The target is small ribosomal subunit protein bS6 from Gardnerella vaginalis: MQKILRNNLICERFANTLLLWKFHSRIVRRRWVMSAHKYELMFIADPELDERGLKKLTEQYLELVTKEGGSVDGTDYWGRRKLAYEIDGKTEGNYVVVNYTAEPALSDELDRVLNLNESVVRTKILRKDAK

The starting binder is a nanobody, numbered sequentially along its chain: QVQLQESGGGLVQAGGSLKLSCTASGLTGSLYWMGWFRQIARKKREFVASILVSNGETNYLDSVKGRFIISRDDAKNTLYLQMNSLKPEDTAVYYCAALLRRSYGGGYDSRRYWGQGTQVTVSS

Computed backbone of the complex, before any changes:
């Protein structure tokens, strides 16, 4: 595990993770049977990450999904692409698409911790069974 | 354009206090998380404190607990950091950060924004 990223997550865990763990333990057991949804995450990472660094970063967050009661259905690396517009001085990024199954609370947490990582430029999450 | 504007930095003696402010403007979505980070020269930004917009829950770096107090004025979209009992090791550029989310019927789009930073210098 990356110490810098873990340290940032540890700082956030006290307020948010402890509260989510308490709700997660009670609510997820009942709601996991009934309320888990299929999601597609697309995130854009720092263009300076090489392929191994990008995979390591991605796998770290996929581990969070499985440890918190979700499942990863698939991961696609789309490679370096141009951004539609400049973000934080960048005109390109590394695109990753992850399909996963989780409760909404876990999907929200994944999105939050991704966006706190300085190597992550942007995220989009789509619920695949929403109308 | 979304902008985060910090103010309140400066030079202060050890044991003194400062209050930082960060005002968000040009919002294109909902703020759902705000926080303060700090950066000492040539090191990565270090998390200092945060507040979750939905319920007001706070989180602090261990070394600042009991000395720093984060708060937010919802009506003004302004984040504050009251820094008490300042130490020379608190010397850094302090950055405001915010997470904005735009919701769609089928999902959401999220992005992190940074302010320009404000210098805090604590002399011994």

The site on the target includes a helical stretch carrying D108, D111, R112, N115 and L116, a loop from N117 to V120, and a strand from R122 to R127. The nanobody's CDR3 makes backbone hydrogen bonds with the strand and reaches the helix and loop with its side chains. All structures and binding outcomes here are computed predictions, not measurements. Each variant is made from, and compared with, the best design so far, called the incumbent.

The first variant carries S30T in CDR1 and is predicted to bind about as tightly as the starting design. Neither serine nor threonine makes a lasting contact with the target, so the extra methyl group has little to act on. The starting design remains the incumbent.

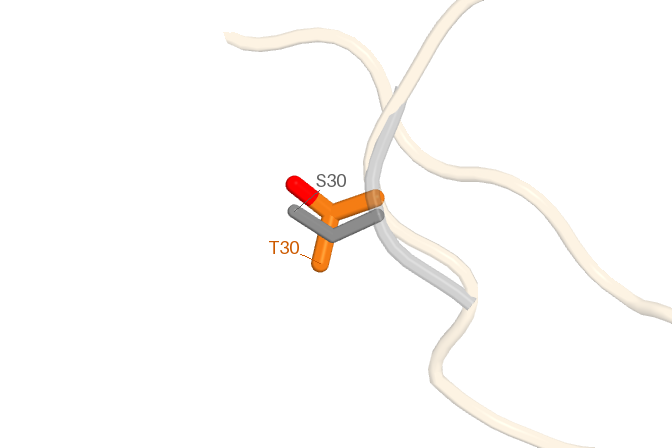
S30T is shown with the old side chain gray and the new one orange; target residues, blue in the close-ups, are too distant to appear here. Throughout, dashed lines are the polar contacts of just the one model drawn; the text follows the consensus of the predictions, so the two can differ.

With S110N in CDR3, the nanobody is predicted to bind more weakly. Both residues hydrogen-bond to target D111 and pair with the backbone of target T123. However, the pose moves, and binder L99 loses its packing against target R112 and L116. The larger amide may fit only at a cost to other contacts.

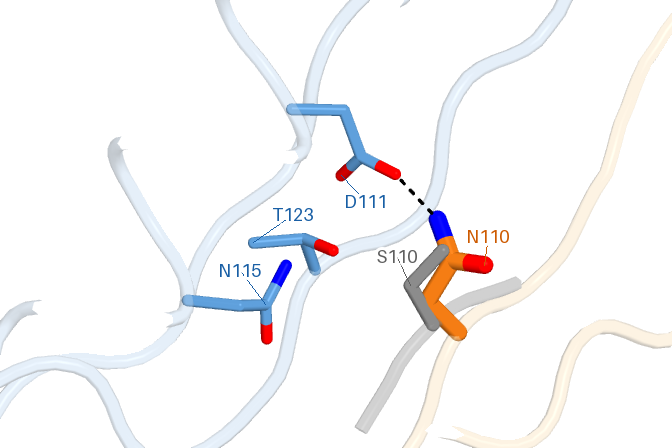
S110N is shown with target D111, N115 and T123.

R112L, also in CDR3, gives a variant predicted to bind more weakly. The binder's arginine hydrogen-bonds to the backbone of target N115, N117 and V120, whereas leucine simply rests against target L116. A hydrocarbon side chain cannot donate hydrogen bonds, which probably explains the loss.

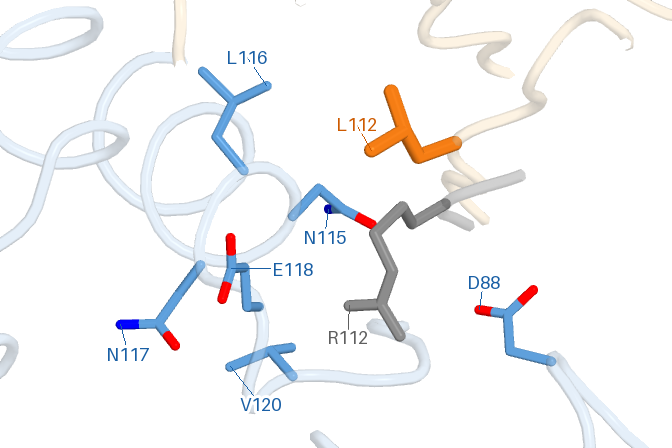
Binder R112L is shown with target D88, N115 to E118, and V120.

The CDR3 variant L99Y is predicted to bind more weakly. Leucine lies against target R112, N115 and L116, while tyrosine keeps only N115. The binder also shifts and loses hydrogen bonds to target D108 and R127, suggesting that the ring fits this part of the helix poorly.

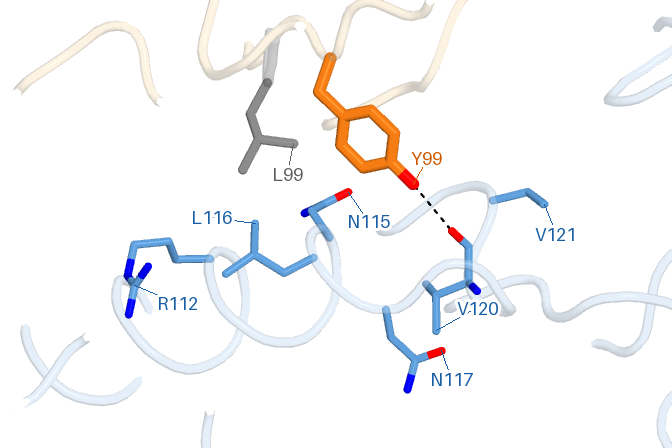
L99Y is shown with target residues including R112, N115 and L116.

Next comes S110E, which is predicted to bind far more weakly. No reliable pose emerges, so its contacts cannot be read. A plausible cause is that glutamate puts extra bulk and a negative charge where serine bonds to the acidic target D111.

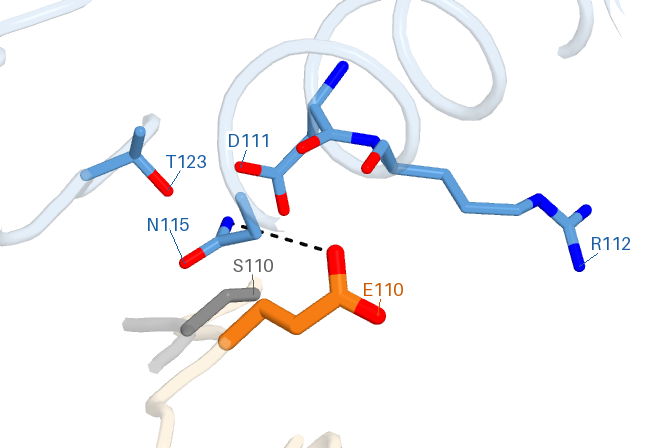
S110E is shown with target D111, R112, N115 and T123.

G106E in CDR3 leaves predicted binding essentially unchanged. Glycine's backbone hydrogen bond with target R127 gives way to packing against target R127 and A130. Other contacts come and go as the pose adjusts, and the exchanges appear to cancel. The mutation is not kept.

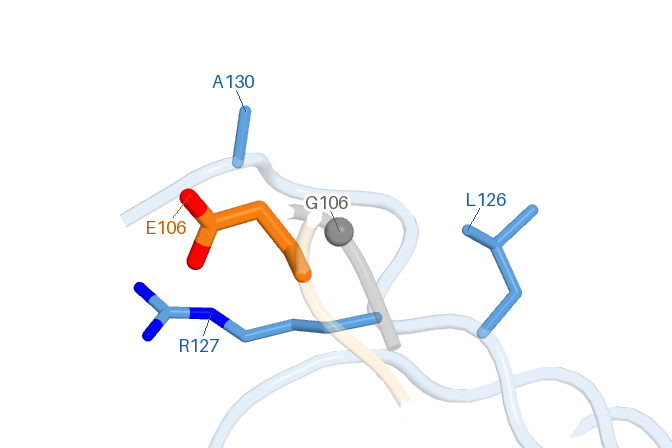
G106E is shown with target L126, R127 and A130.

Y32A in CDR1 produces a variant predicted to bind more tightly. Tyrosine only grazes target D111, R112 and N115, and alanine has no lasting contact. In the new pose, binder W33 meets target N115 and framework residues F37 and F47 settle against target L116, although binder L99 and G106 lose contacts. Removing the ring may let the nanobody seat better on the helix. This variant becomes the incumbent.

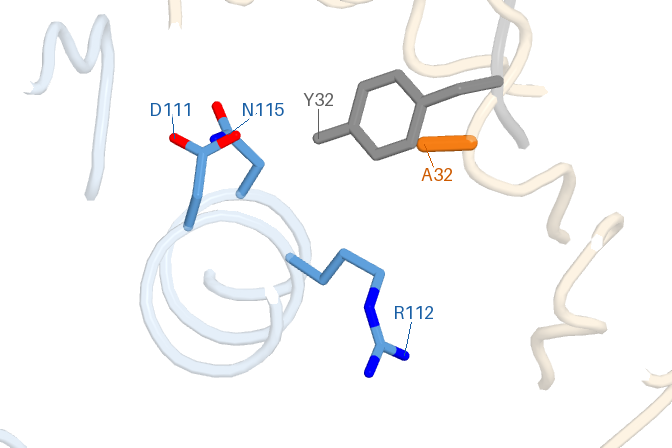
Y32A is shown with target D111, R112 and N115.

On this background, the G106S variant is predicted to bind more weakly. Glycine now only brushes target Y39 and R127, and serine restores the backbone bond to R127. Meanwhile, binder Y104 loses its bond to target I125, and binder Y108 stops packing against target S107 and D108. These losses may outweigh the new hydrogen bonds.

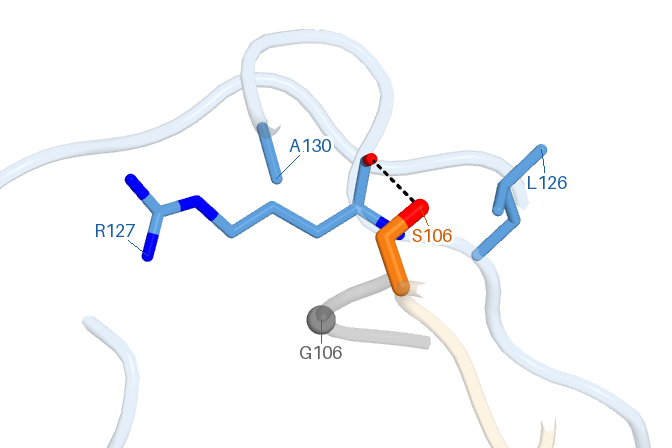
G106S is shown with target L126, R127 and A130, with the old binder overlaid on the new pose.

With N55E in CDR2, the nanobody is predicted to bind far more weakly. Neither residue holds a contact with the target. The pose changes and binder Y108 loses packing against target S107 and D111, but the contacts do not explain so large an effect.

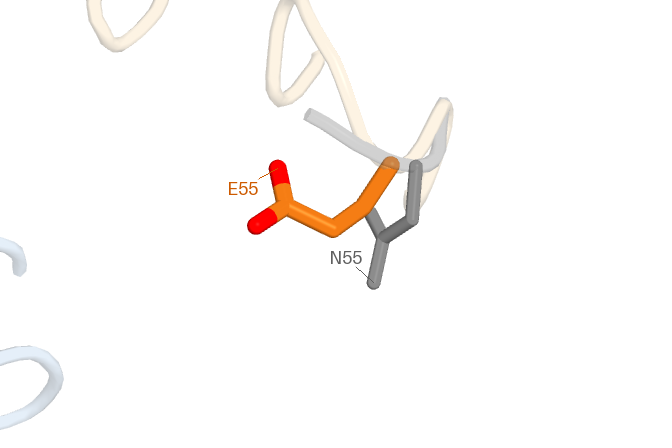
N55E is shown with the old binder overlaid on the new pose and no target residue in range.

A variant combining S50G and L52I in CDR2 with G107P and S110G in CDR3 is predicted to bind far more weakly. In the incumbent, binder L52 leans on target R112 and binder S110 bonds to target D111 and R122, while the other two positions make only glancing contact. The variant has no dependable pose, and the blame cannot be assigned to any one mutation.

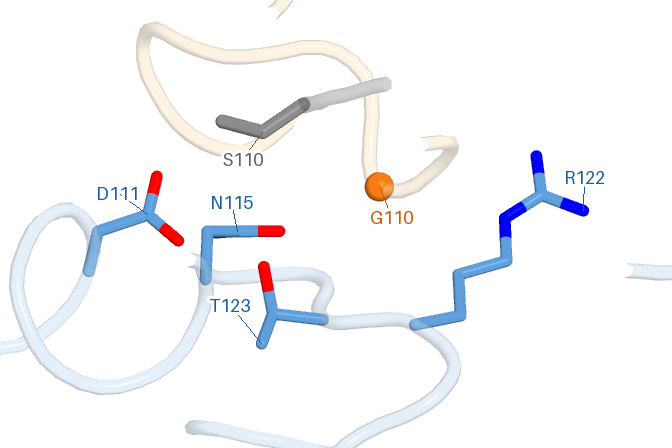
S110G, one of the four mutations, is shown with target D111, N115, R122 and T123.

G107P alone yields a variant predicted to bind far more weakly. Glycine skims target I125 and R127; proline packs against target L126, but binder Y104 loses its bond to the backbone of target I125. Proline's rigid ring may disfavor the shape CDR3 needs along the strand. This mutation is damaging by itself, though that does not clear the other three.

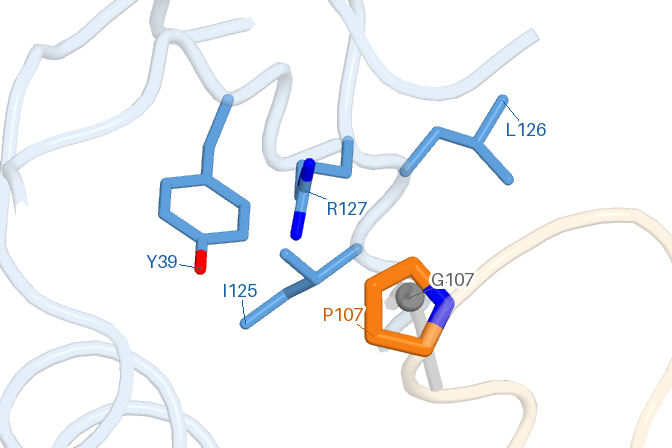
G107P is shown with target Y39, I125, L126 and R127.

Combining S30T with the CDR3 mutations S103Y, Y104F and D109E gives a variant predicted to bind more tightly. Binder positions 30 and 103 have no lasting target contact before or after. F104 trades tyrosine's bond to target I125 for packing against target K124, and E109 keeps the salt bridge to target R122 while also reaching K124. Better coverage of the strand may help, but no single mutation can be credited. All four pass into the new incumbent.

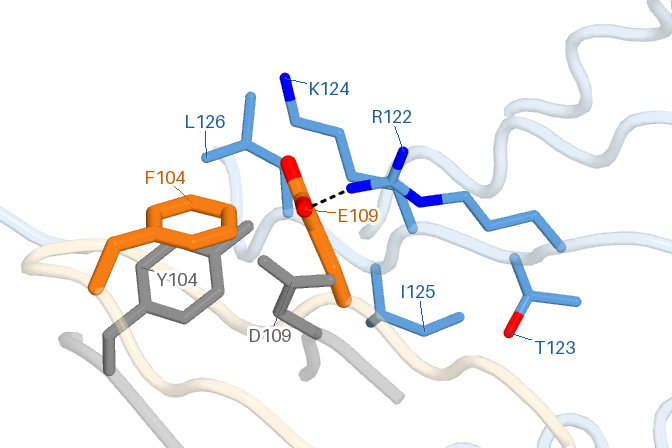
D109E and Y104F are shown with target R122 to L126.

The L99F variant is predicted to bind more weakly. Both side chains lie against target N115, so the contacts offer no clear cause. Together with L99Y, the result suggests that an aromatic ring suits this position less well than leucine.

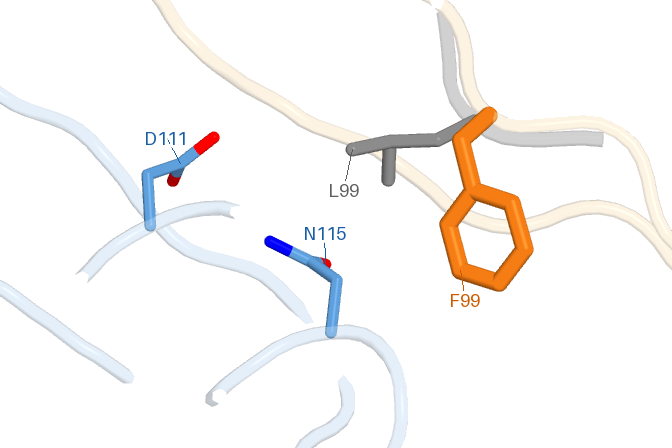
L99F is shown with target D111 and N115.

With R102Y in CDR3, the nanobody is predicted to bind more tightly, and the mutation joins the incumbent. Neither residue contacts the target consistently, though the pose shifts and binder R111 moves its packing from target I87 to R122. Binder R102 lies near target R122 in the starting design, so reduced charge repulsion is possible, but the contacts do not establish it.

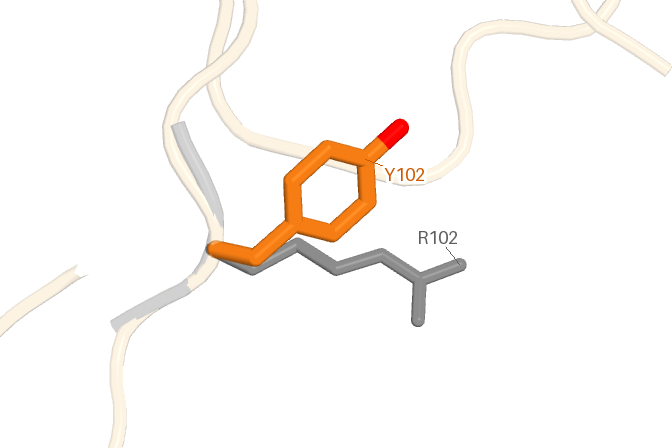
R102Y is shown with no target residue near enough to draw.

The S110L variant is predicted to bind far more weakly. Leucine packs against target D111 and N115 but gives up serine's hydrogen bonds to target D111 and T123. Binder R101 also loses its salt bridge to D111. Amide, acidic and hydrophobic replacements have all fared worse, which points to a need for a small polar side chain.

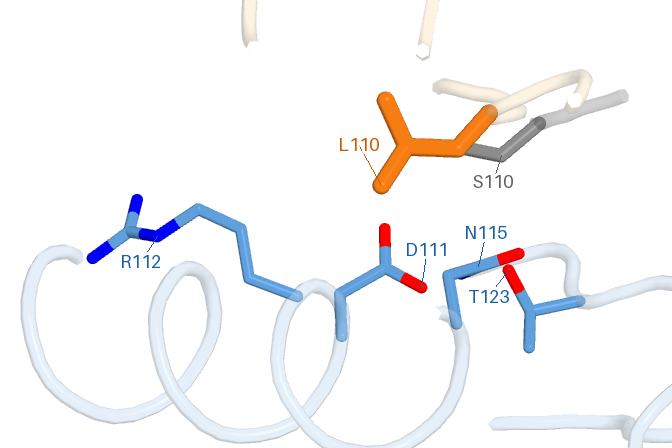
S110L is shown with target D111, R112, N115 and T123.

Carrying R112H, the nanobody is predicted to bind far more weakly. Arginine bonds to the backbone of target N115, N117, E118 and V120, whereas histidine reaches only N115. Framework R45 also loses its salt bridge to target E118. Histidine can donate hydrogen bonds, but it seems to lack the reach and the multiple donors this loop calls for.

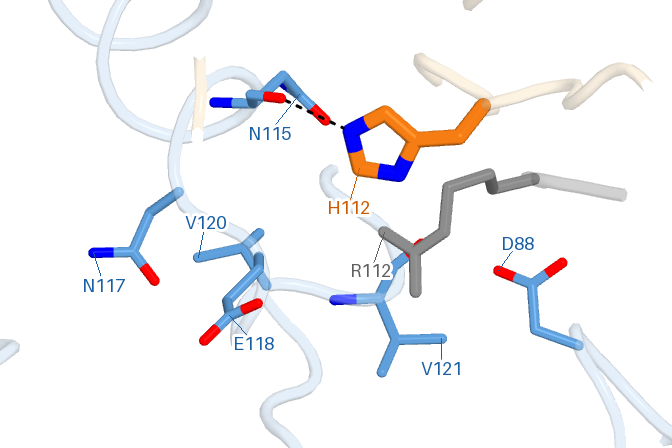
Binder R112H is shown with target residues including N115, N117, E118 and V120.

R101F in CDR3 makes no appreciable difference to predicted binding and is not carried forward. Arginine forms a salt bridge with target D111 and bonds to the backbone of target D108, while phenylalanine hardly reaches D111. Even a convincing salt bridge may add little, perhaps because pairing charges costs them their contact with water.

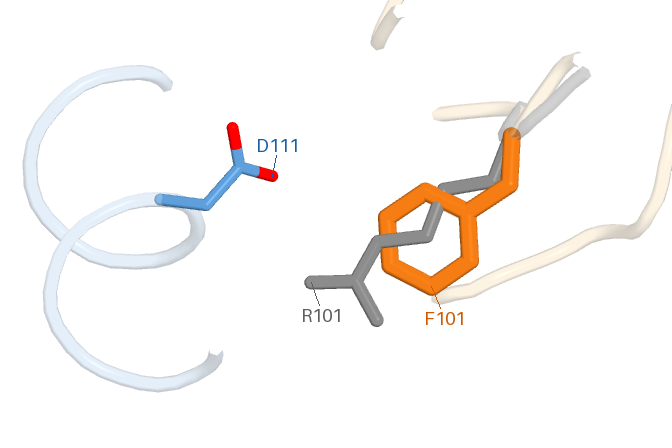
R101F is shown with target D111, with the old binder overlaid on the new pose.

The CDR1 variant W33F is predicted to bind about as tightly as the incumbent, which stays in place. Phenylalanine keeps tryptophan's packing against target R112 and L116 and loses only N115 from that patch. The smaller ring apparently covers enough of the helix.

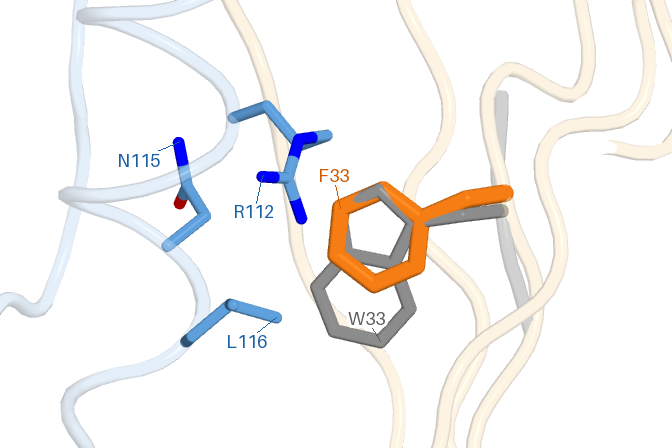
W33F is shown with target R112, N115 and L116.

The best design overall carries S30T, Y32A, R102Y, S103Y, Y104F and D109E. It has a confidently modelled interface and is predicted to bind far more tightly than the starting nanobody: QVQLQESGGGLVQAGGSLKLSCTASGLTGTLAWMGWFRQIARKKREFVASILVSNGETNYLDSVKGRFIISRDDAKNTLYLQMNSLKPEDTAVYYCAALLRYYFGGGYESRRYWGQGTQVTVSS

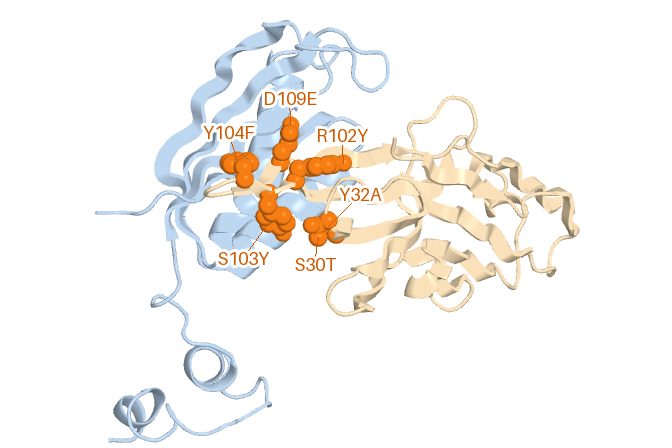
The final complex is shown with the target pale blue, the binder pale orange and the side chains that differ from the start as orange spheres.

For this target, the predictions favor a CDR3 that pairs with the strand through the backbones of binder G106, Y108 and S110. Two binder side chains stand out: a small hydroxyl at S110 for target D111, and arginine at 112 for the target backbone from N115 to V120. On the helix, they favor leucine at binder position 99 and aromatic cover of target L116 by binder W33, F37 and F47, with phenylalanine serving about equally at 33.

The predictions also prefer alanine to tyrosine at binder position 32, tyrosine to arginine at 102, and F104 and E109 as part of their four-mutation set, while the charge at 101 appears dispensable. They disfavor larger residues at 110, leucine or histidine at 112, aromatic rings at 99, proline at 107, serine at 106 and glutamate at 55.